Scientist: The target is a KTSC domain-containing protein from Flavobacterium sp.

Target sequence: MKIFYTLLLLFLISNNSYSQNNCDQLPYSFSSYNEALKLVGNAKFSFVDYLNTSKSTVIQGAKYYSCDNKSGFMIIGVNNQRYIHQGVPINVWNNFKTAGSFGSFYNIYIKNNYQLSLK

Starting nanobody: DVQLVESGGGSVQAGGSLRLSCAASGKNFRIFAMGWFRQAPGKEREGVAAGIAYMDITYYADSVKGRFTVSLDNAENTVYLQMNSLKPEDTALYYCAATERPQWRYLKPEVYDYWGQGTQVTVSS

The two are predicted to dock like this:
Amino acid sequence: MKIFYTLLLLFLISNNSYSQNNCDQLPYSFSSYNEALKLVGNAKFSFVDYLNTSKSTVIQGAKYYSCDNKSGFMIIGVNNQRYIHQGVPINVWNNFKTAGSFGSFYNIYIKNNYQLSLK
Amino acid sequence: DVQLVESGGGSVQAGGSLRLSCAASGKNFRIFAMGWFRQAPGKEREGVAAGIAYMDITYYADSVKGRFTVSLDNAENTVYLQMNSLKPEDTALYYCAATERPQWRYLKPEVYDYWGQGTQVTVSS
Repeated sequence: MKIFYTLLLLFLISNNSYSQNNCDQLPYSFSSYNEALKLVGNAKFSFVDYLNTSKSTVIQGAKYYSCDNKSGFMIIGVNNQRYIHQGVPINVWNNFKTAGSFGSFYNIYIKNNYQLSLK
Repeated sequence: DVQLVESGGGSVQAGGSLRLSCAASGKNFRIFAMGWFRQAPGKEREGVAAGIAYMDITYYADSVKGRFTVSLDNAENTVYLQMNSLKPEDTALYYCAATERPQWRYLKPEVYDYWGQGTQVTVSS
């Protein structure tokens, strides 16, 4: 009876780690785009940053999420749709924030290069 | 298929240095990141150092920061590990690993797709 209780507790702790507490506990691949948006959007990251896109009609905001200040996820609004990218290096994010055209930078350097890993 | 071949392992006295290298080869692959892992007898494989290809971004385990330097020759698909001030605790089988996909947590073995056979590093007191 105590052995079953201990195993169940360990199992519950392990299962709860992926979605709610720490970005280190996120899965290495996702079952869908919607799962990724939910899990990344709700996880705790050590670095979170925003792109102010008030001067762009195509790019409707971008948010960067990193566990280590070196690589991270980016969630971006483009033409009324949300997209999520993974493995975006922080120097790419910093260059994006200072781009003369957010739309052009995204299309050239980000859109096809940092795709989410799906199961 | 991608093949990773490590070299440069050996035996040194504490305080010494070694330089490991790992060349990646294969058809129609593009390395995104490469890393070094190590496994001592009876222990889990652990991340040591990693780097992203064509970028000045590197990762180090706390135990090796300031002593080890990872570098990539992007044209040759080759990663190096310069190991200075070696300690007996650095004794392990050292593995090279590579991924073609953008990842995060590059010191975690789960993010790598390809692995070398390993090269032994032994540091005597």

The structures and all effects on binding here are computed, not measured.

Numbering sequentially along each chain, what does Arg101Ser in the nanobody's CDR3 do?

Colleague: It makes a poorer predicted binder. Arg101 hydrogen-bonds to the target's Ser117, and with serine the model cannot place the nanobody reliably. The much shorter side chain may be unable to reach that partner. The starting design remains the parent.

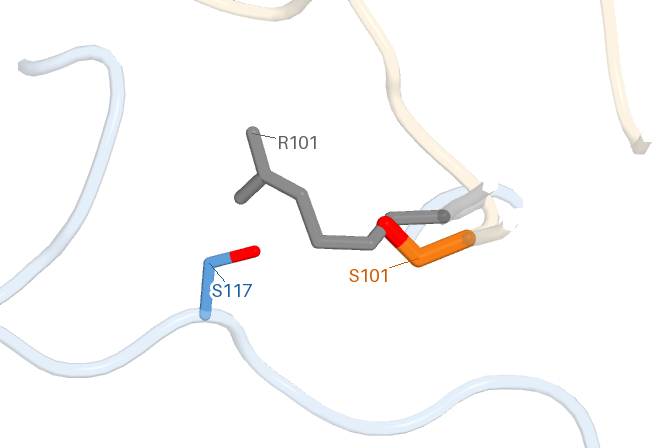
Arg101Ser beside the target's Ser117, with the old side chain in gray, the new one in orange and target residues in blue. The close-ups each come from a single predicted structure, whose polar contacts are dashed; the description keeps to bonds found in a majority of the models.

Scientist: What about Pro102Val/Glu110Tyr, both in CDR3?

Colleague: Predicted binding is much weaker. In the parent, Pro102 lies against the target's Gly87 and Tyr114 and makes a backbone hydrogen bond to its Gln86, while Glu110 rests on its Tyr28. The candidate has no dependable pose. Losing proline's ring could loosen the loop, but either substitution might be responsible.

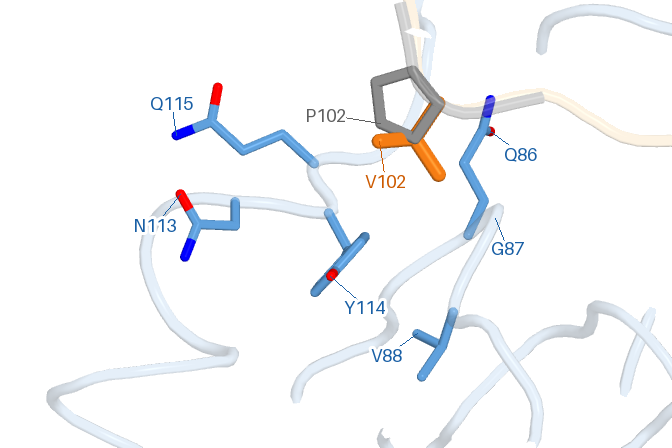
Pro102Val, overlaid on the parent's pose, near target residues including Gln86, Gly87 and Tyr114.

Scientist: And Phe32Trp in CDR1 with Arg105Gln in CDR3?

Colleague: That candidate is far less likely to bind, by the model. Phe32 sits against the target's Tyr114. Arg105 touches the target's Asp24 and Tyr28 and hydrogen-bonds to the backbone of its Asp24 and Leu26. No convincing complex emerges after the change. Glutamine lacks arginine's reach and charge, and tryptophan adds bulk, but their effects cannot be separated.

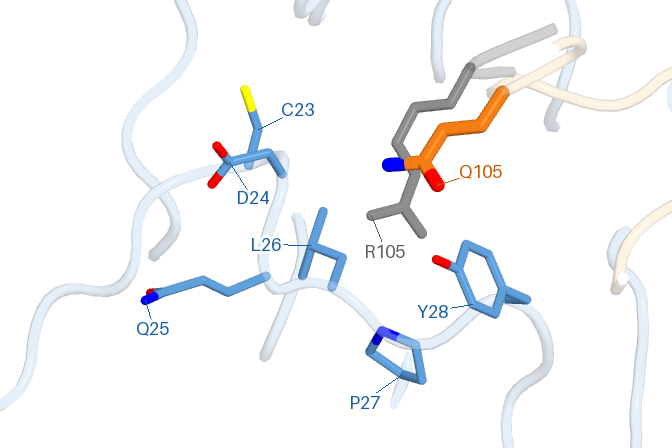
Arg105Gln beside the target's stretch from Cys23 to Tyr28.

Scientist: How does Glu110Met fare alone?

Colleague: Predicted binding weakens. Glu110 leans on the target's Tyr28, and although methionine could in principle cover an aromatic ring, the pose becomes uncertain. The carboxylate may matter in a way the contacts don't reveal.

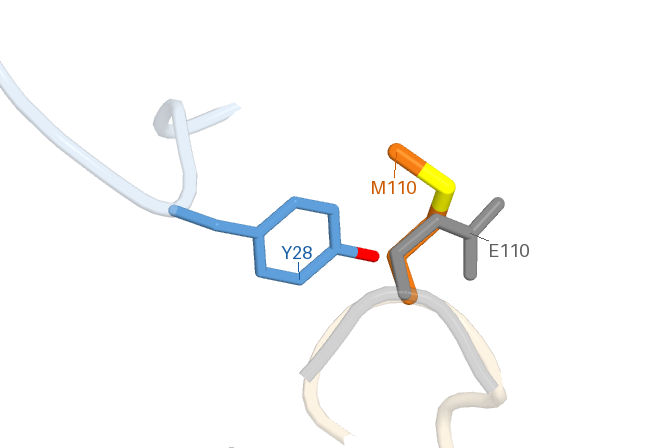
Glu110Met next to the target's Tyr28.

Scientist: Suppose we take Arg101Tyr/Glu110Asn.

Colleague: The result is a much poorer predicted binder. Arg101's bond to the target's Ser117 and Glu110's contact with its Tyr28 give way to an unresolved placement. Both substitutions remove a charge, and both positions have proved sensitive individually, so either could contribute.

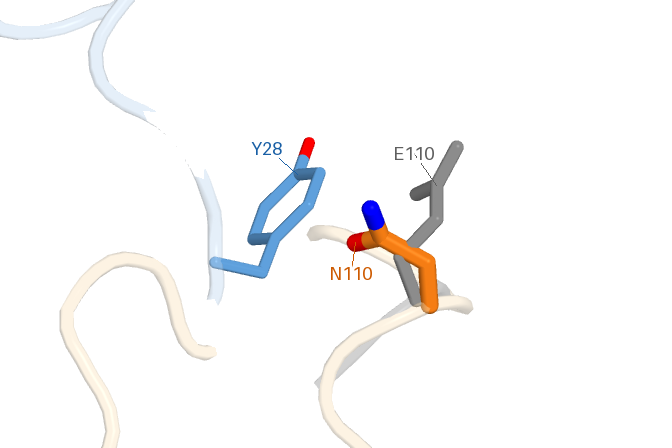
Glu110Asn, overlaid on the parent's pose, next to the target's Tyr28.

Scientist: What does Phe32Tyr do in CDR1?

Colleague: Predicted binding is essentially unchanged. Where phenylalanine presses on the target's Tyr114, tyrosine only grazes that residue, Gly87 and Pro89. Meanwhile the nanobody's Trp104 trades contact with the target's Cys23 for contact with its Gln86. The added hydroxyl finds no steady partner, and the parent stays.

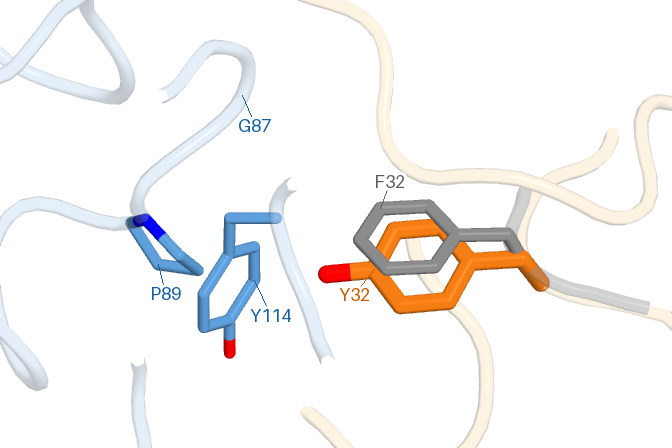
Phe32Tyr near the target's Gly87, Pro89 and Tyr114.

Scientist: Moving to CDR2, what about Tyr59Ala?

Colleague: By the model, binding becomes much less likely. Tyr59 lies against the target's Lys70 and hydrogen-bonds to its Ser71, whereas the alanine candidate has no reliable placement. An aromatic ring offers a broad face for lysine's long side chain, and alanine gives up both that face and the hydroxyl.

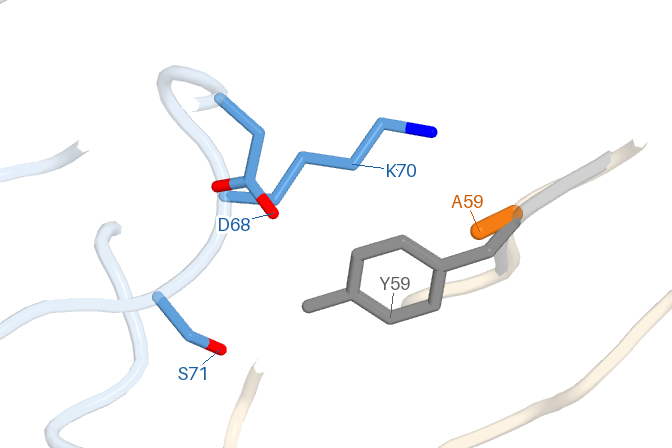
Tyr59Ala, overlaid on the parent's pose, near the target's Asp68, Lys70 and Ser71.

Scientist: And Tyr59Phe/Pro102Val?

Colleague: It is a poorer predicted binder. Phenylalanine keeps a ring that could meet the target's Lys70 but has no hydroxyl for its Ser71. Valine replaces the proline that fits against the target's Gly87 and Tyr114. The resulting pose is too uncertain to show which contacts survive or which substitution costs more.

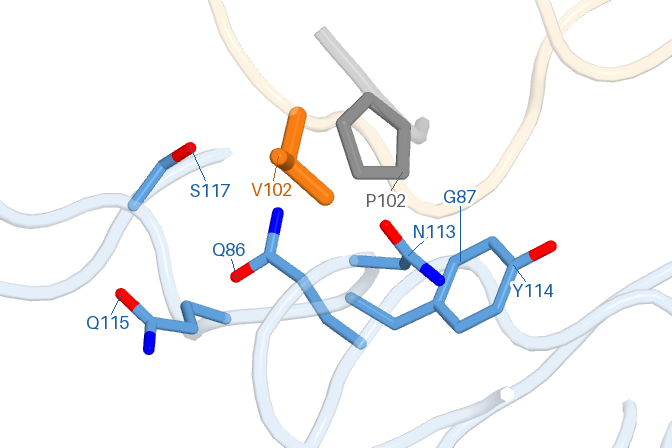
Pro102Val among target residues including Gln86, Gly87 and Tyr114.

Scientist: What happens with Thr58Ser, also in CDR2?

Colleague: Predicted binding is far weaker. Thr58 hydrogen-bonds to the target's Lys70 through its own backbone, which serine shares, yet the model no longer settles on a complex. The contacts don't explain this. Threonine's branched side chain may help hold the backbone in shape.

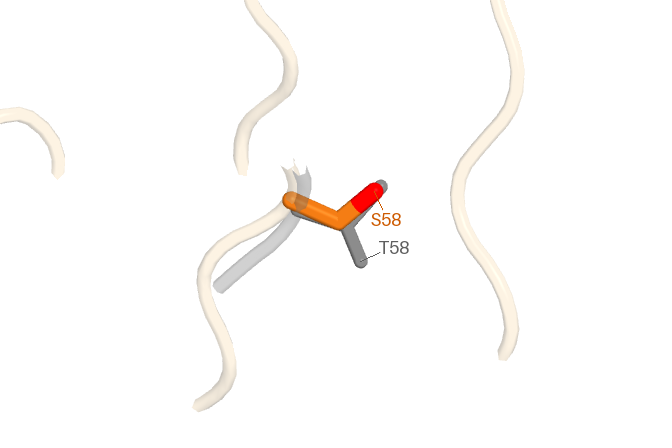
Thr58Ser, with no target residue close enough to be drawn.

Scientist: Back in CDR3, how about Tyr106Arg/Glu110Asp?

Colleague: The model finds that pair much less likely to bind. Tyr106 only brushes the target's Ser71, and Glu110 contacts its Tyr28. The candidate's position is unclear. Aspartate keeps the charge with less reach, while arginine replaces a ring that might support the loop, and neither is tested alone.

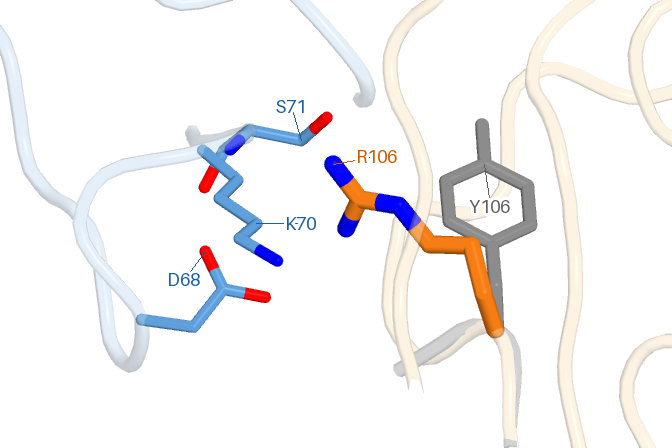
Tyr106Arg, overlaid on the parent's pose, near the target's Asp68, Lys70 and Ser71.

Scientist: What comes of Phe32His/Lys108Ala, in CDR1 and CDR3?

Colleague: It is about as good a predicted binder as the parent, which stays. His32 gives up phenylalanine's contact with the target's Tyr114, but Ala108 still touches the target's Tyr28, as lysine does. The nanobody's Arg105 gains a hydrogen bond to that Tyr28 and loses its bond to the target's Leu26 backbone. Lysine's length and charge seem dispensable, at least in this pairing.

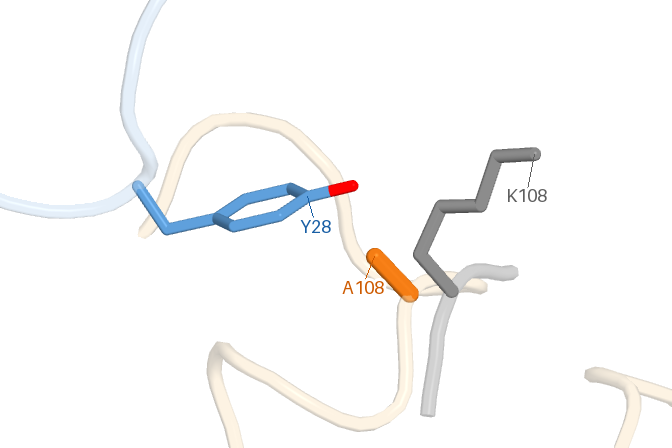
Lys108Ala beside the target's Tyr28.

Scientist: And Tyr59Leu in CDR2?

Colleague: Predicted binding is much weaker. Tyrosine's contact with the target's Lys70 and bond to its Ser71 give way to an unreliable pose. Taken with alanine, this suggests that a nonpolar side chain is not enough, and that the flat ring, the hydroxyl or both matter.

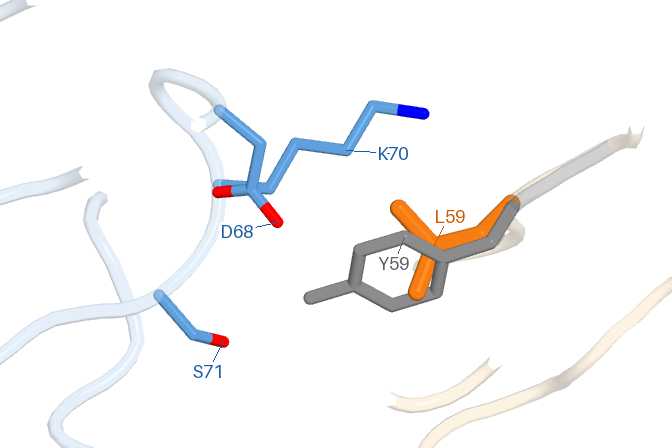
Tyr59Leu, overlaid on the parent's pose, near the target's Asp68, Lys70 and Ser71.

Scientist: What about Met55Tyr in the same loop?

Colleague: That is a far better predicted binder, and it becomes the parent. Methionine touches the target's Pro89. Tyrosine keeps that contact, extends to the target's helical Asn91 and Val92, and hydrogen-bonds to its Tyr114. Elsewhere, a hydrogen bond to the target's Ser71 now comes from the nanobody's Gln103 backbone instead of Tyr59. Wider coverage of this partly nonpolar patch plausibly explains the gain.

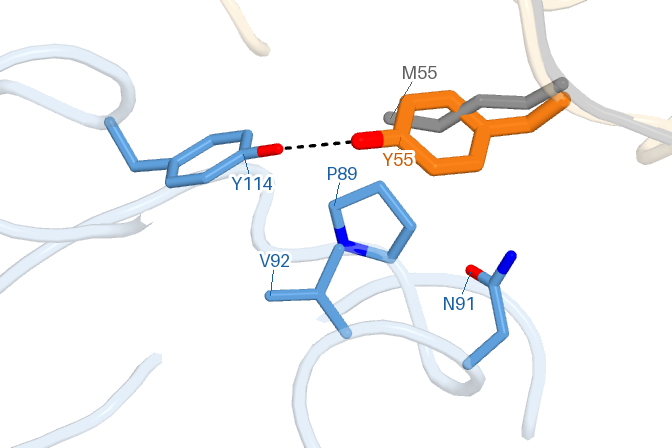
Met55Tyr with the target's Pro89, Asn91, Val92 and Tyr114.

Scientist: How does Phe32Tyr behave on this parent?

Colleague: Here it is far less likely to bind, by the model. Tyr32 again only skims the target's Gly87, Pro89 and Tyr114. The nanobody's Tyr55 loses the target's Asn91, and the bond to the target's Ser71 reverts from Gln103 to Tyr59. The substitution appears to undo part of the arrangement that comes with Tyr55, so its earlier neutrality does not transfer.

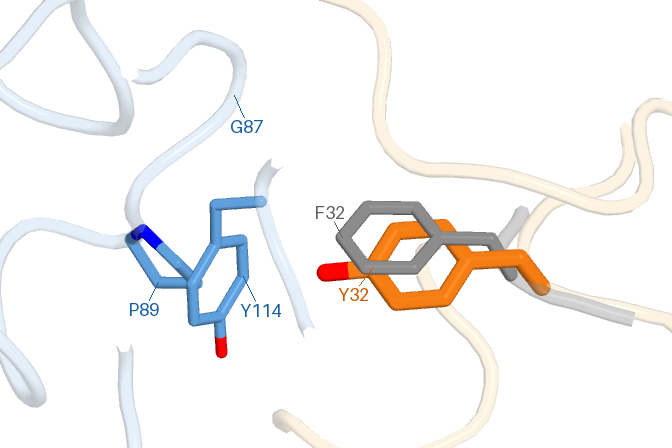
Phe32Tyr near the target's Gly87, Pro89 and Tyr114.

Scientist: And Phe29Ser/Phe32Tyr, both in CDR1?

Colleague: Predicted binding is stronger, and this candidate becomes the parent. Tyr32 now lies against the target's Asn113 and Tyr114 and hydrogen-bonds to the Asn113 backbone. The nanobody's Gln103 gains a bond to the target's Tyr28 backbone, while Tyr55 loses its bond to the target's Tyr114.

Neither phenylalanine nor serine at position 29 steadily touches the target, yet that substitution is all that separates this candidate from the last. Perhaps the smaller residue lets CDR1 shift so that Tyr32 finds a partner. Its effect without Tyr32 is unknown.

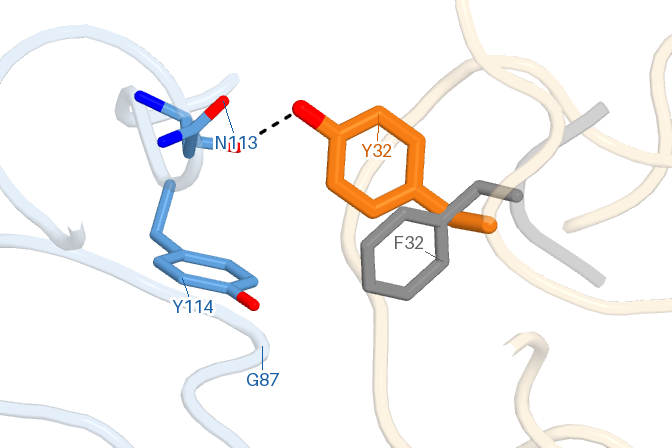
Phe32Tyr with the target's Gly87, Asn113 and Tyr114.

Scientist: What does Pro102Ile do in CDR3?

Colleague: It gives a much poorer predicted binder. Proline nestles against the target's Gln86, Gly87 and Tyr114, with a backbone hydrogen bond to Gln86. With isoleucine, the model finds no trustworthy arrangement. As the valine candidates also suggest, a branched nonpolar residue seems unable to replace proline's compact shape and constrained backbone.

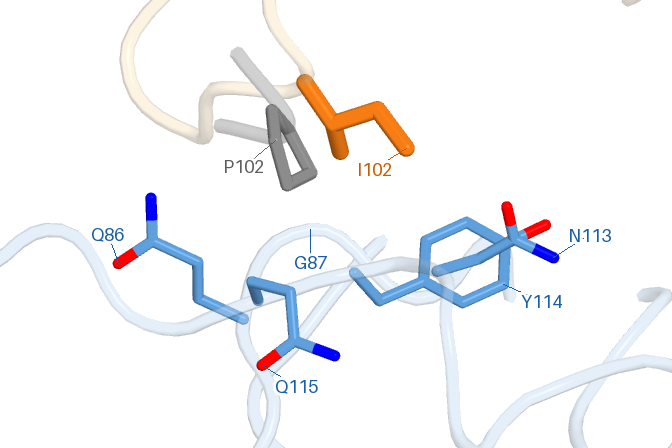
Pro102Ile among target residues including Gln86, Gly87 and Tyr114.

Scientist: And Tyr55Gln in CDR2?

Colleague: Predicted binding holds about level, so the parent keeps tyrosine. Glutamine still touches the target's Pro89 and gives up close packing with its Asn91 and Val92, but gains a backbone hydrogen bond to that Asn91. The polar contact may offset the lost surface, so a ring is not essential in this setting.

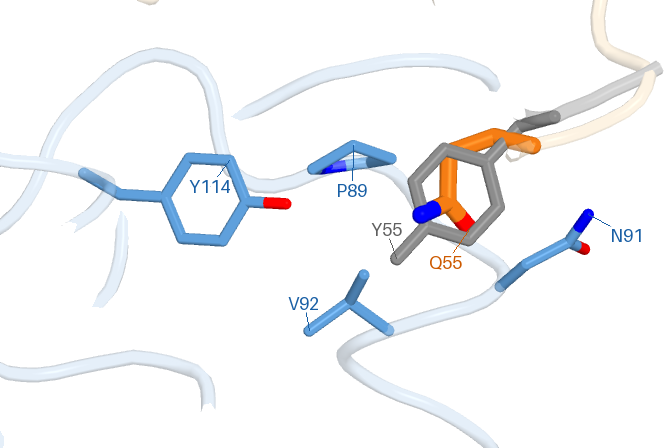
Tyr55Gln with the target's Pro89, Asn91, Val92 and Tyr114.

Scientist: What about Arg30Val in CDR1?

Colleague: The model makes binding far less likely. In this parent, Arg30 hydrogen-bonds to the target's Tyr114, whereas valine makes no lasting contact. The nanobody's Tyr32 also leaves the target's Asn113 and bonds to its Gly87 backbone instead. The long, polar arginine probably both engages the target and helps position the loop.

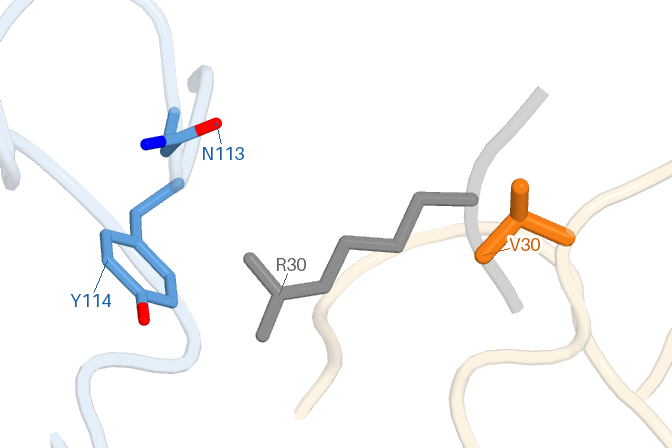
Arg30Val near the target's Asn113 and Tyr114.

Scientist: Which design comes out best overall?

Colleague: The one carrying Phe29Ser/Phe32Tyr/Met55Tyr. It is a far better predicted binder than the starting nanobody, and its interface is modelled with confidence.

Final sequence: DVQLVESGGGSVQAGGSLRLSCAASGKNSRIYAMGWFRQAPGKEREGVAAGIAYYDITYYADSVKGRFTVSLDNAENTVYLQMNSLKPEDTALYYCAATERPQWRYLKPEVYDYWGQGTQVTVSS

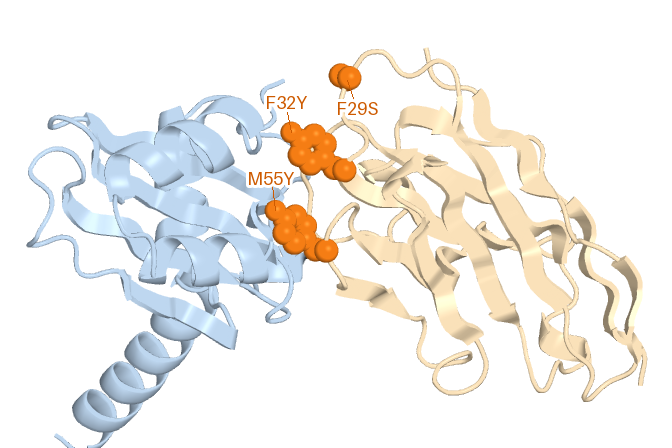
The whole final complex, with the target in pale blue, the nanobody in pale orange and side chains that differ from the start as orange spheres.

Scientist: So what does this target want from a binder?

Colleague: In CDR1, the predictions favor Arg30 and Tyr32 against the target's Asn113 and Tyr114, with a small serine at 29 accompanying that tyrosine. In CDR2, they favor tyrosine at 55 across the target's Pro89, Asn91 and Val92, with glutamine a comparable alternative. Ile57, Thr58 and Tyr59 gather around the target's Lys70, and Tyr59's hydrogen bond now goes to its Asp68.

In CDR3, they favor keeping Pro102 against the target's Gln86, Gly87 and Tyr114, and Glu110 on its Tyr28. Arg105 bonds to the target's backbone at Asp24, Leu26 and Pro27, though it is never changed alone. Gln103, Trp104 and Val111 also contact the target, but no candidate tests them. Position 108 looks tolerant of a small residue.

The predictions argue against aliphatic replacements at binder positions 30, 59, 102 and 110, serine at 58, and combining Tyr32 with Tyr55 while Phe29 remains. They also favor keeping Arg101, on evidence from the starting design, although it makes no steady contact in the final one.